A helical minibinder against a Rhizobium/Agrobacterium phosphatase

The starting design was a 67-residue minibinder that laid two helices against a phosphatase from the Rhizobium/Agrobacterium group. All structures and binding changes described here were predicted by computation, not observed in experiments.

Target sequence: MRHDIRAPETFRRYCLPSRPRGCPLKTYVIGDVHGRADLLKALPSHIEENDPNGCGYRVIFLGDIIDRGPDSMKAMEMVVRELNQNPESRLILGNHEEFMLLFLDRPDKREIVFDHWMRNGGLAAAASYGLNVGGRYGRIEEAHESLLELLHRRQNHIDAMRRAASLINDGANVFVHAGLRPGVPFEQQTTKDLRTIRSGFLDNDFDFGAMVVHGHTVTSSGLPEIRRSRIALDTGAGAGGCLSMMMVDDDGARTFFQSGSAREVVKVELSQRPDEP

Starting binder sequence: MDDFSKEDGVVNYFLGLLLIALAVDSQKNPESFKKYFKLLKEFYKNHPDNKKVKKFFKKFKKYIKKK

Modelled complex:
Amino acid sequence: MRHDIRAPETFRRYCLPSRPRGCPLKTYVIGDVHGRADLLKALPSHIEENDPNGCGYRVIFLGDIIDRGPDSMKAMEMVVRELNQNPESRLILGNHEEFMLLFLDRPDKREIVFDHWMRNGGLAAAASYGLNVGGRYGRIEEAHESLLELLHRRQNHIDAMRRAASLINDGANVFVHAGLRPGVPFEQQTTKDLRTIRSGFLDNDFDFGAMVVHGHTVTSSGLPEIRRSRIALDTGAGAGGCLSMMMVDDDGARTFFQSGSAREVVKVELSQRPDEP
Amino acid sequence: MDDFSKEDGVVNYFLGLLLIALAVDSQKNPESFKKYFKLLKEFYKNHPDNKKVKKFFKKFKKYIKKK
Repeated sequence: MRHDIRAPETFRRYCLPSRPRGCPLKTYVIGDVHGRADLLKALPSHIEENDPNGCGYRVIFLGDIIDRGPDSMKAMEMVVRELNQNPESRLILGNHEEFMLLFLDRPDKREIVFDHWMRNGGLAAAASYGLNVGGRYGRIEEAHESLLELLHRRQNHIDAMRRAASLINDGANVFVHAGLRPGVPFEQQTTKDLRTIRSGFLDNDFDFGAMVVHGHTVTSSGLPEIRRSRIALDTGAGAGGCLSMMMVDDDGARTFFQSGSAREVVKVELSQRPDEP
Repeated sequence: MDDFSKEDGVVNYFLGLLLIALAVDSQKNPESFKKYFKLLKEFYKNHPDNKKVKKFFKKFKKYIKKK
């Protein structure tokens, strides 16, 4: 019983530049998905077709897989499939997955958490897991109990979210859902900041000693954005934009891709704006 | 005050959530818009006598014809 879910902290230690063998590991980083299973489904095939040496790859999902878009359940199932197929792949928990876990885990706050979650795009996710949002409920608690039952039919999704990381540090890059509080060591960052920070992080050119790769705040350009200390990968998939993916090669080179309504993965060219935070 | 009165409160609550989702989420994503319209049709089928559901279904149906 005590050994069924205890993953070692080794998942936080990705040693791409220091691997003793000459077998490079490519890292693919996927921004906020928000129920866009249609956009997500093109990415795994693209990744697999571009592993010519069979040396392997990993995928890091930056979180916010669920809510807003039409197919949260399908999107999370695709994530879980990748995590099961590749033990190097990781999910970072977004604030939207946190809403679902709080709904599951806090019966004392379930009504308040449900209302907040549903007002922030959770209705689409609940519907995708099978909640009859137009049903005949005598009390709201009947809808809560129905959703609890439906979510527990997807225990593999719940387990993946419970095992998700809050941040991943591979030395050169730090992967996080929202960002980091400047001046706070990585190990002292709060999960609130890691999942929700905007002001103070986005407008600050603080040197964290690594490139901070994040989602959560939608880029104004609709493309991934590179700044001096951060890379923004939320390009608005849940609001009608594209789903973005970054690939980090074994030498640290970065390549950017987008999946759009065309069902193709397109390489995108970016320009850095080093004088902006 | 009977259980029917509480059911209308829950229906109106979910209708409000759906309308928030439409206002915030749907503008340029046809698949999300299509899903929310399907949910609104389900509301109408399940609560044909609810005045708020009727009103918003008619308004939403008219909006679609213009699109």

On the binder's first helix, F14 sat among the target's F114, L123, V133, Y137, I140 and A143. Around it, V10, Y13, L17 and L18 made further contacts, and E7 formed a salt bridge with target R136. The second helix ran from K35, beside target P70, through Y36, L39 and F43 to N46, which joined the following H47 in hydrogen bonding to the backbone of the target's G134–R136 loop. Each step below made swaps in the template, meaning the best design up to that point.

The first step, F14->D with D25->E, likely made the binder looser than the template. The aspartate kept none of the phenylalanine's contacts, and E25 lost a marginal touch on target R68 and G238. The binder shifted, pulling its V10 away from the target. Burying a carboxylate among nonpolar groups is costly and probably explains the loss, although the two swaps were not separated.

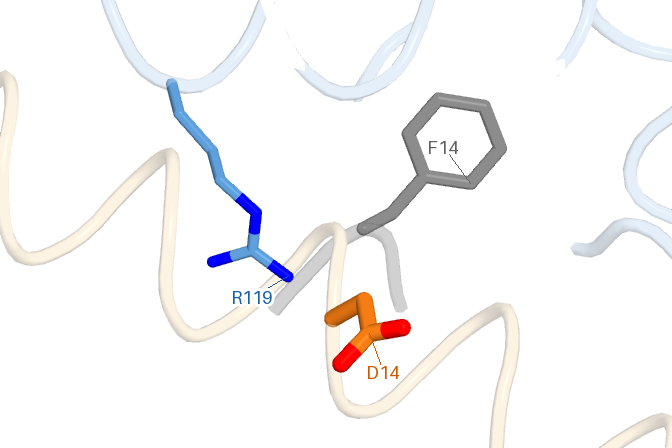
F14->D near target R119, with the old binder laid onto the new pose, the old side chain gray, the new one orange and target residues blue. Each close-up shows one of several predicted models, with close polar atoms joined by dashes; some don't hold up in repeat predictions, and the text doesn't count them.

Against the target, V10->I, L39->H and E42->F together made for a worse predicted binder. I10 still lay against target Y137, R139 and I140, H39 still met A127, and F42 only grazed N132 and G134. A polar histidine may be a poor partner for an alanine methyl group, but the contacts changed too little to identify a cause.

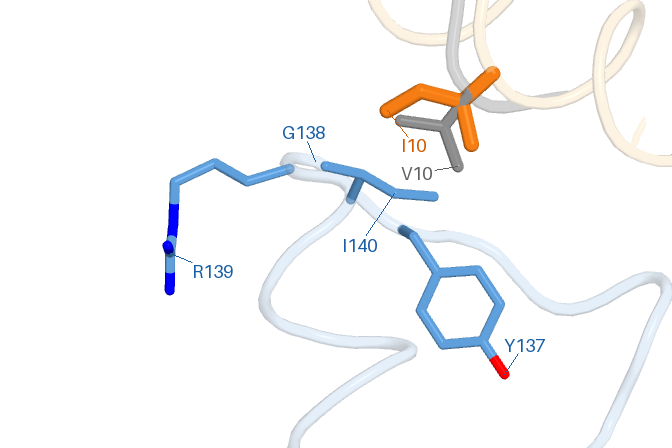
V10->I with target Y137, G138, R139 and I140.

Following E42->Q alone, predicted binding was essentially unaltered. The glutamate had just reached target N132, and the glutamine brushed V133 and G134 as well. The charge at this peripheral position on the second helix appeared to matter little.

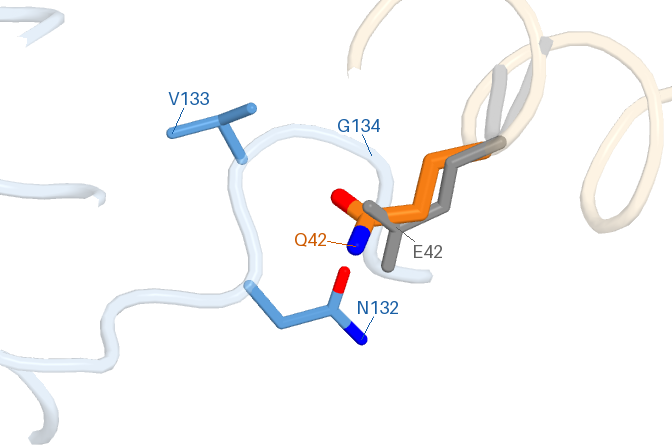
E42->Q with target N132, V133 and G134.

The pair E42->A and F43->Y likely loosened binding. The alanine no longer reached the target, while Y43 rested on target V133 and G134 as the phenylalanine had. Its added hydroxyl may have shed water without finding a partner, though the shortening at position 42 could also have contributed.

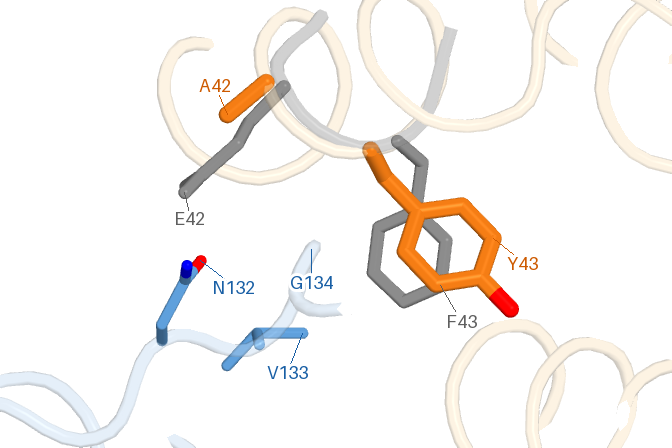
F43->Y and E42->A with target N132, V133 and G134.

Combining F14->Y, L18->F and E42->L made for a far worse binder in the prediction, with no reliable pose from which to read new contacts. In the template, F14 occupied the nonpolar pocket and L18 leaned on target L123 at its edge. Enlarging both, and adding a hydroxyl, plausibly crowded the site, but no single swap could be blamed.

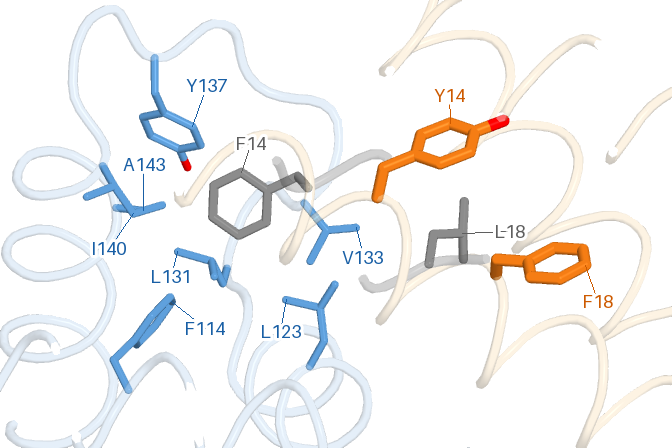
F14->Y and L18->F with target F114, L123, L131, V133, Y137, I140 and A143.

After E7->R and S32->D, computed binding was about the same. The first swap replaced the salt bridge to target R136 with two positive charges close together. At the other end of the interface, D32 skimmed target R68 and G238, where the serine had skimmed R68, G69 and P70. Either the salt bridge was worth little, as is common for ion pairs exposed to water, or the swaps offset each other. The starting design remained the template.

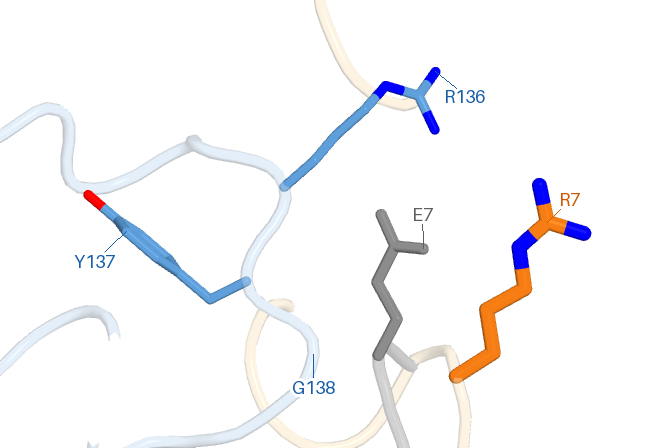
E7->R with target R136, Y137 and G138.

The swaps Y13->F, E31->Y and S32->M likely gave a tighter binder, which became the template. Without its hydroxyl, residue 13 gave up a hydrogen bond to target D115 but added packing against F114 and M118. On the second helix, two residues that had hardly met the target now engaged it: Y31 lay against R36 and P70 and hydrogen bonded to the A237 backbone, and M32 covered G69 and P70. Binder E7 also gained contact with target Y137 and G138, while binder Y36 lost its hold on R68 and A124. Broader nonpolar contact was a reasonable explanation, with the credit belonging to the set.

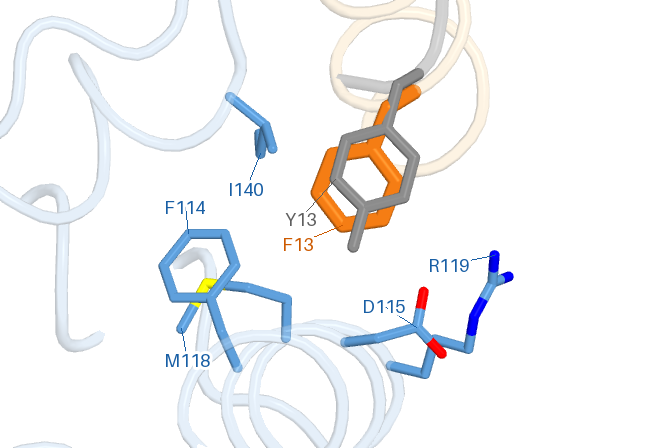
Y13->F with target F114, D115, M118, R119 and I140.

D25->H with L39->M made for a much worse predicted binder. H25 lost the aspartate's faint contact with target R68, and M39 met V133 instead of A127. The whole pose moved, carrying binder F13 toward target L123 and L131 and breaking binder E7 away from R136, Y137 and G138. Leucine may have helped hold the helices in register, although position 25 had also been changed in the earlier variant that shifted.

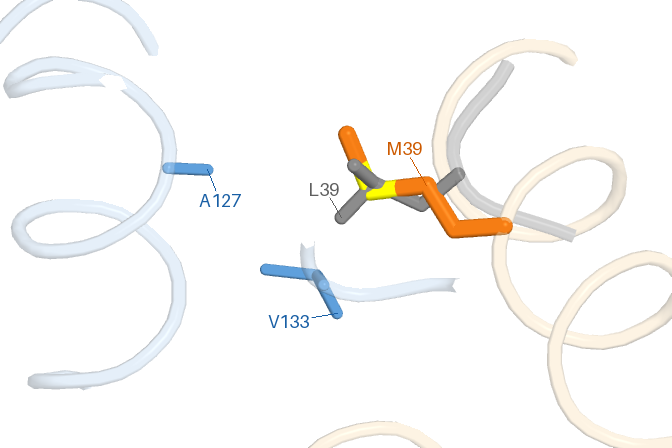
L39->M with target A127 and V133.

Following F14->W, predicted binding was reduced. The tryptophan retained target F114, L123, L131 and V133 and reached M118, but lost Y137, I140 and A143. Binder E7 also parted from Y137. This single swap suggested that the larger ring could not settle into the pocket as phenylalanine did.

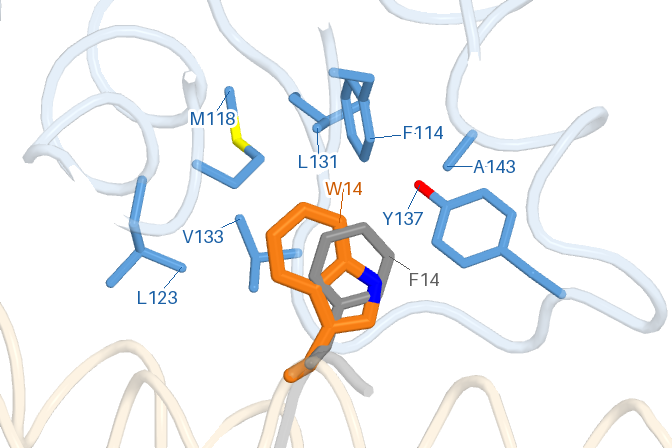
F14->W with target F114, M118, L123, L131, V133, Y137 and A143.

L17->V likely left the binder neither tighter nor looser. Leucine had touched target M118 and R119, whereas valine touched M118 and L123. At the rim of the pocket, a smaller hydrophobic side chain seemed to serve equally well, and the template kept its leucine.

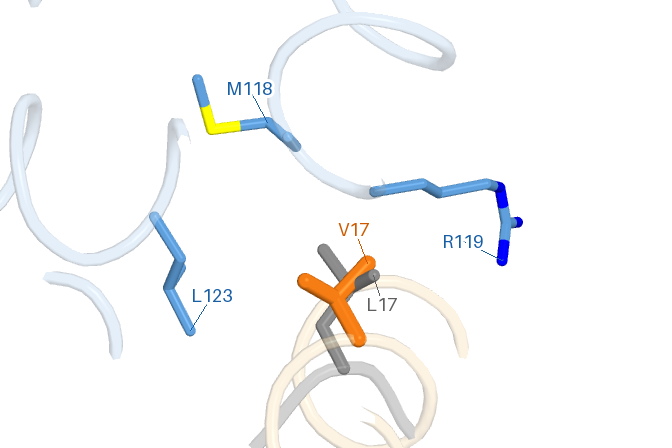
L17->V with target M118, R119 and L123.

Against the target, F14->M made for a roughly unchanged binder in the model. Of the pocket residues that had surrounded the ring, methionine held only target F114 and V133, so the contacts alone did not explain the result. Taken with the other variants here, it suggested that being nonpolar without being oversized mattered more than being aromatic. F14 stayed.

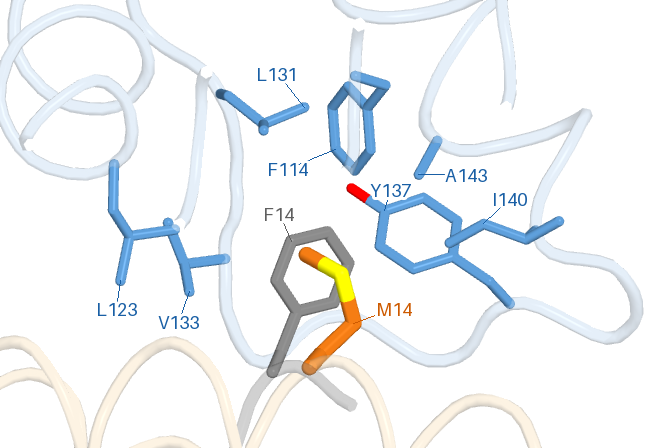
F14->M with target F114, L123, L131, V133, Y137, I140 and A143.

With K35->F, predicted binding was enhanced, and the swap entered the template. The lysine had lain against target P70, and the phenylalanine kept that contact while extending to A124. Aromatic rings pack well on proline, and this one probably covered the small nonpolar patch better than a flexible, charged chain could. Since nothing else was swapped, the gain belonged to this position.

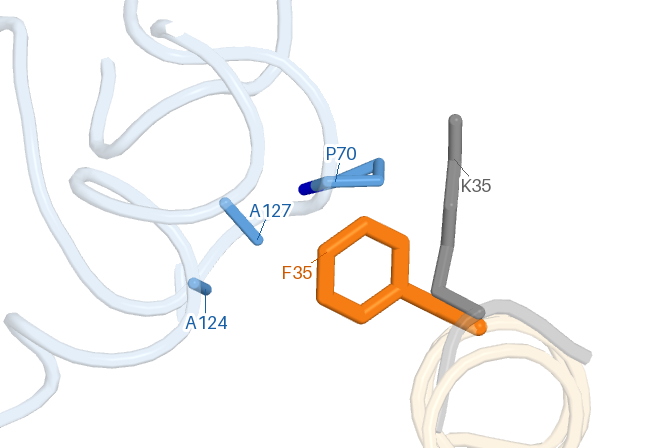
K35->F with target P70, A124 and A127.

F43->L together with N46->G likely tightened binding further, and both were carried forward. L43 kept target V133 but released G134. G46 lost the asparagine's packing and hydrogen bond at G134 while preserving the backbone hydrogen bond to R136. Elsewhere, binder L17, N29 and Y31 gained target L123, G240 and D38 respectively, as binder F13 and F14 shed some pocket contacts. Smaller residues may have let the end of the helix sit more comfortably against the target loop, but the contacts gave no clear reason.

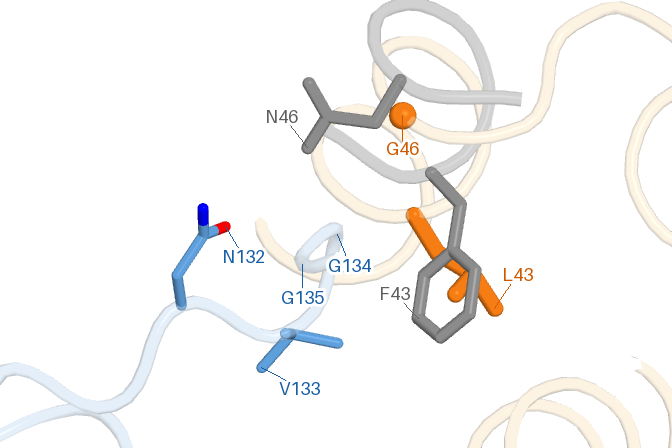
N46->G and F43->L with target N132, V133, G134 and G135.

M32->G and F35->Q made for a far worse predicted binder, one that could not be placed on the target with confidence. In the template, M32 had come to rest on target G238, and F35 spanned P70 and A124. The swaps removed both nonpolar side chains, and glycine may also have weakened the helix. Their separate costs remained unknown.

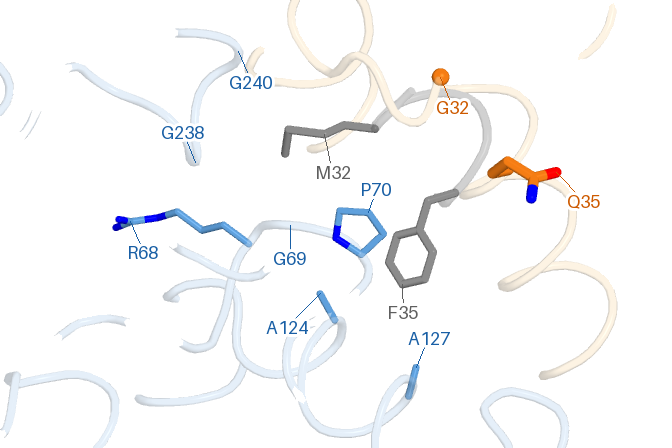
M32->G and F35->Q, with the variant laid onto the earlier design's pose, beside target R68, G69, P70, A124, A127, G238 and G240.

Following K28->R and E42->Q, modelled binding was little altered, and neither swap was kept. In the binder's connecting loop, R28 just reached target A239 and G240, where lysine had made no lasting contact. Q42 preserved a hydrogen bond that the glutamate now made to the target's V133 backbone, and added packing on N132 and V133. Once again the charge at position 42 seemed dispensable.

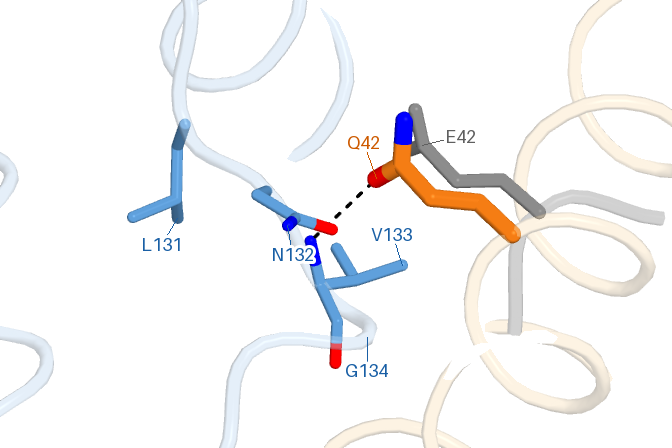
E42->Q with target L131, N132, V133 and G134.

K6->P likely made the binder neither tighter nor looser than the template, and it was not adopted. Lysine had only brushed target G138, and proline brushed G138 and R139, with a mix of contacts gained and lost elsewhere. Proline is often tolerated near the start of a helix, which may explain the indifference.

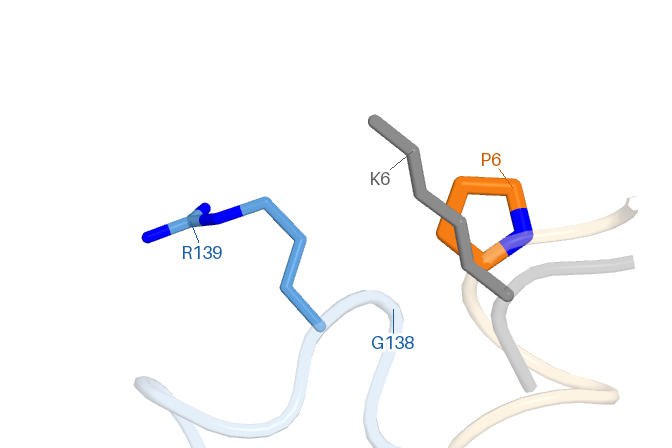
K6->P with target G138 and R139.

The best design overall carried Y13->F, E31->Y, S32->M, K35->F, F43->L and N46->G. It was predicted to bind far better than the starting design, with a confidently modelled interface.

Final binder sequence: MDDFSKEDGVVNFFLGLLLIALAVDSQKNPYMFKFYFKLLKELYKGHPDNKKVKKFFKKFKKYIKKK

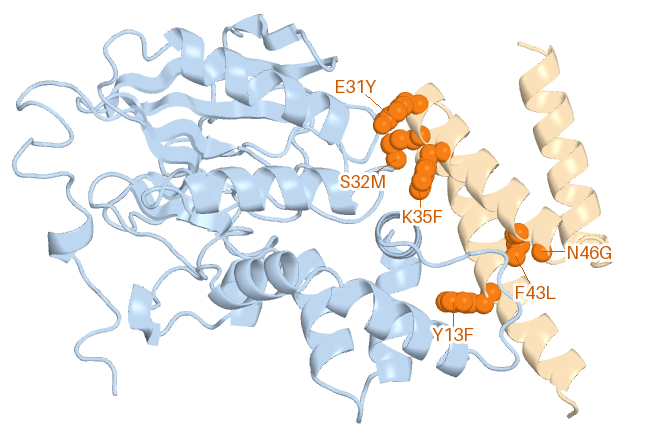
The whole final complex, with the target pale blue, the binder pale orange and side chains that differ from the start as orange spheres.

The predictions favored a binder that covered two largely nonpolar areas of this target. At the pocket around target L123, V133 and Y137, binder position 14 suited phenylalanine or methionine, flanked by V10, F13, L18 and either leucine or valine at 17. Around target P70, A124 and G238, the clearest preference was for phenylalanine at binder position 35, with Y31 and M32 favored as part of a group. Binder Y36 and L39 continued that face along target A124 and A127. At the target's V133–R136 loop, the favored arrangement was the compact pair L43 and G46, with G46 and H47 supplying hydrogen bonds. Binder positions 6 and 28, and the charge at 42, appeared to leave room for choice.

The predictions argued against tryptophan at binder position 14. Less directly, because the swaps came in groups, they also discouraged polar groups at 14, a hydroxyl at 43, replacing D25 or L39, and stripping the nonpolar side chains from 32 and 35 together.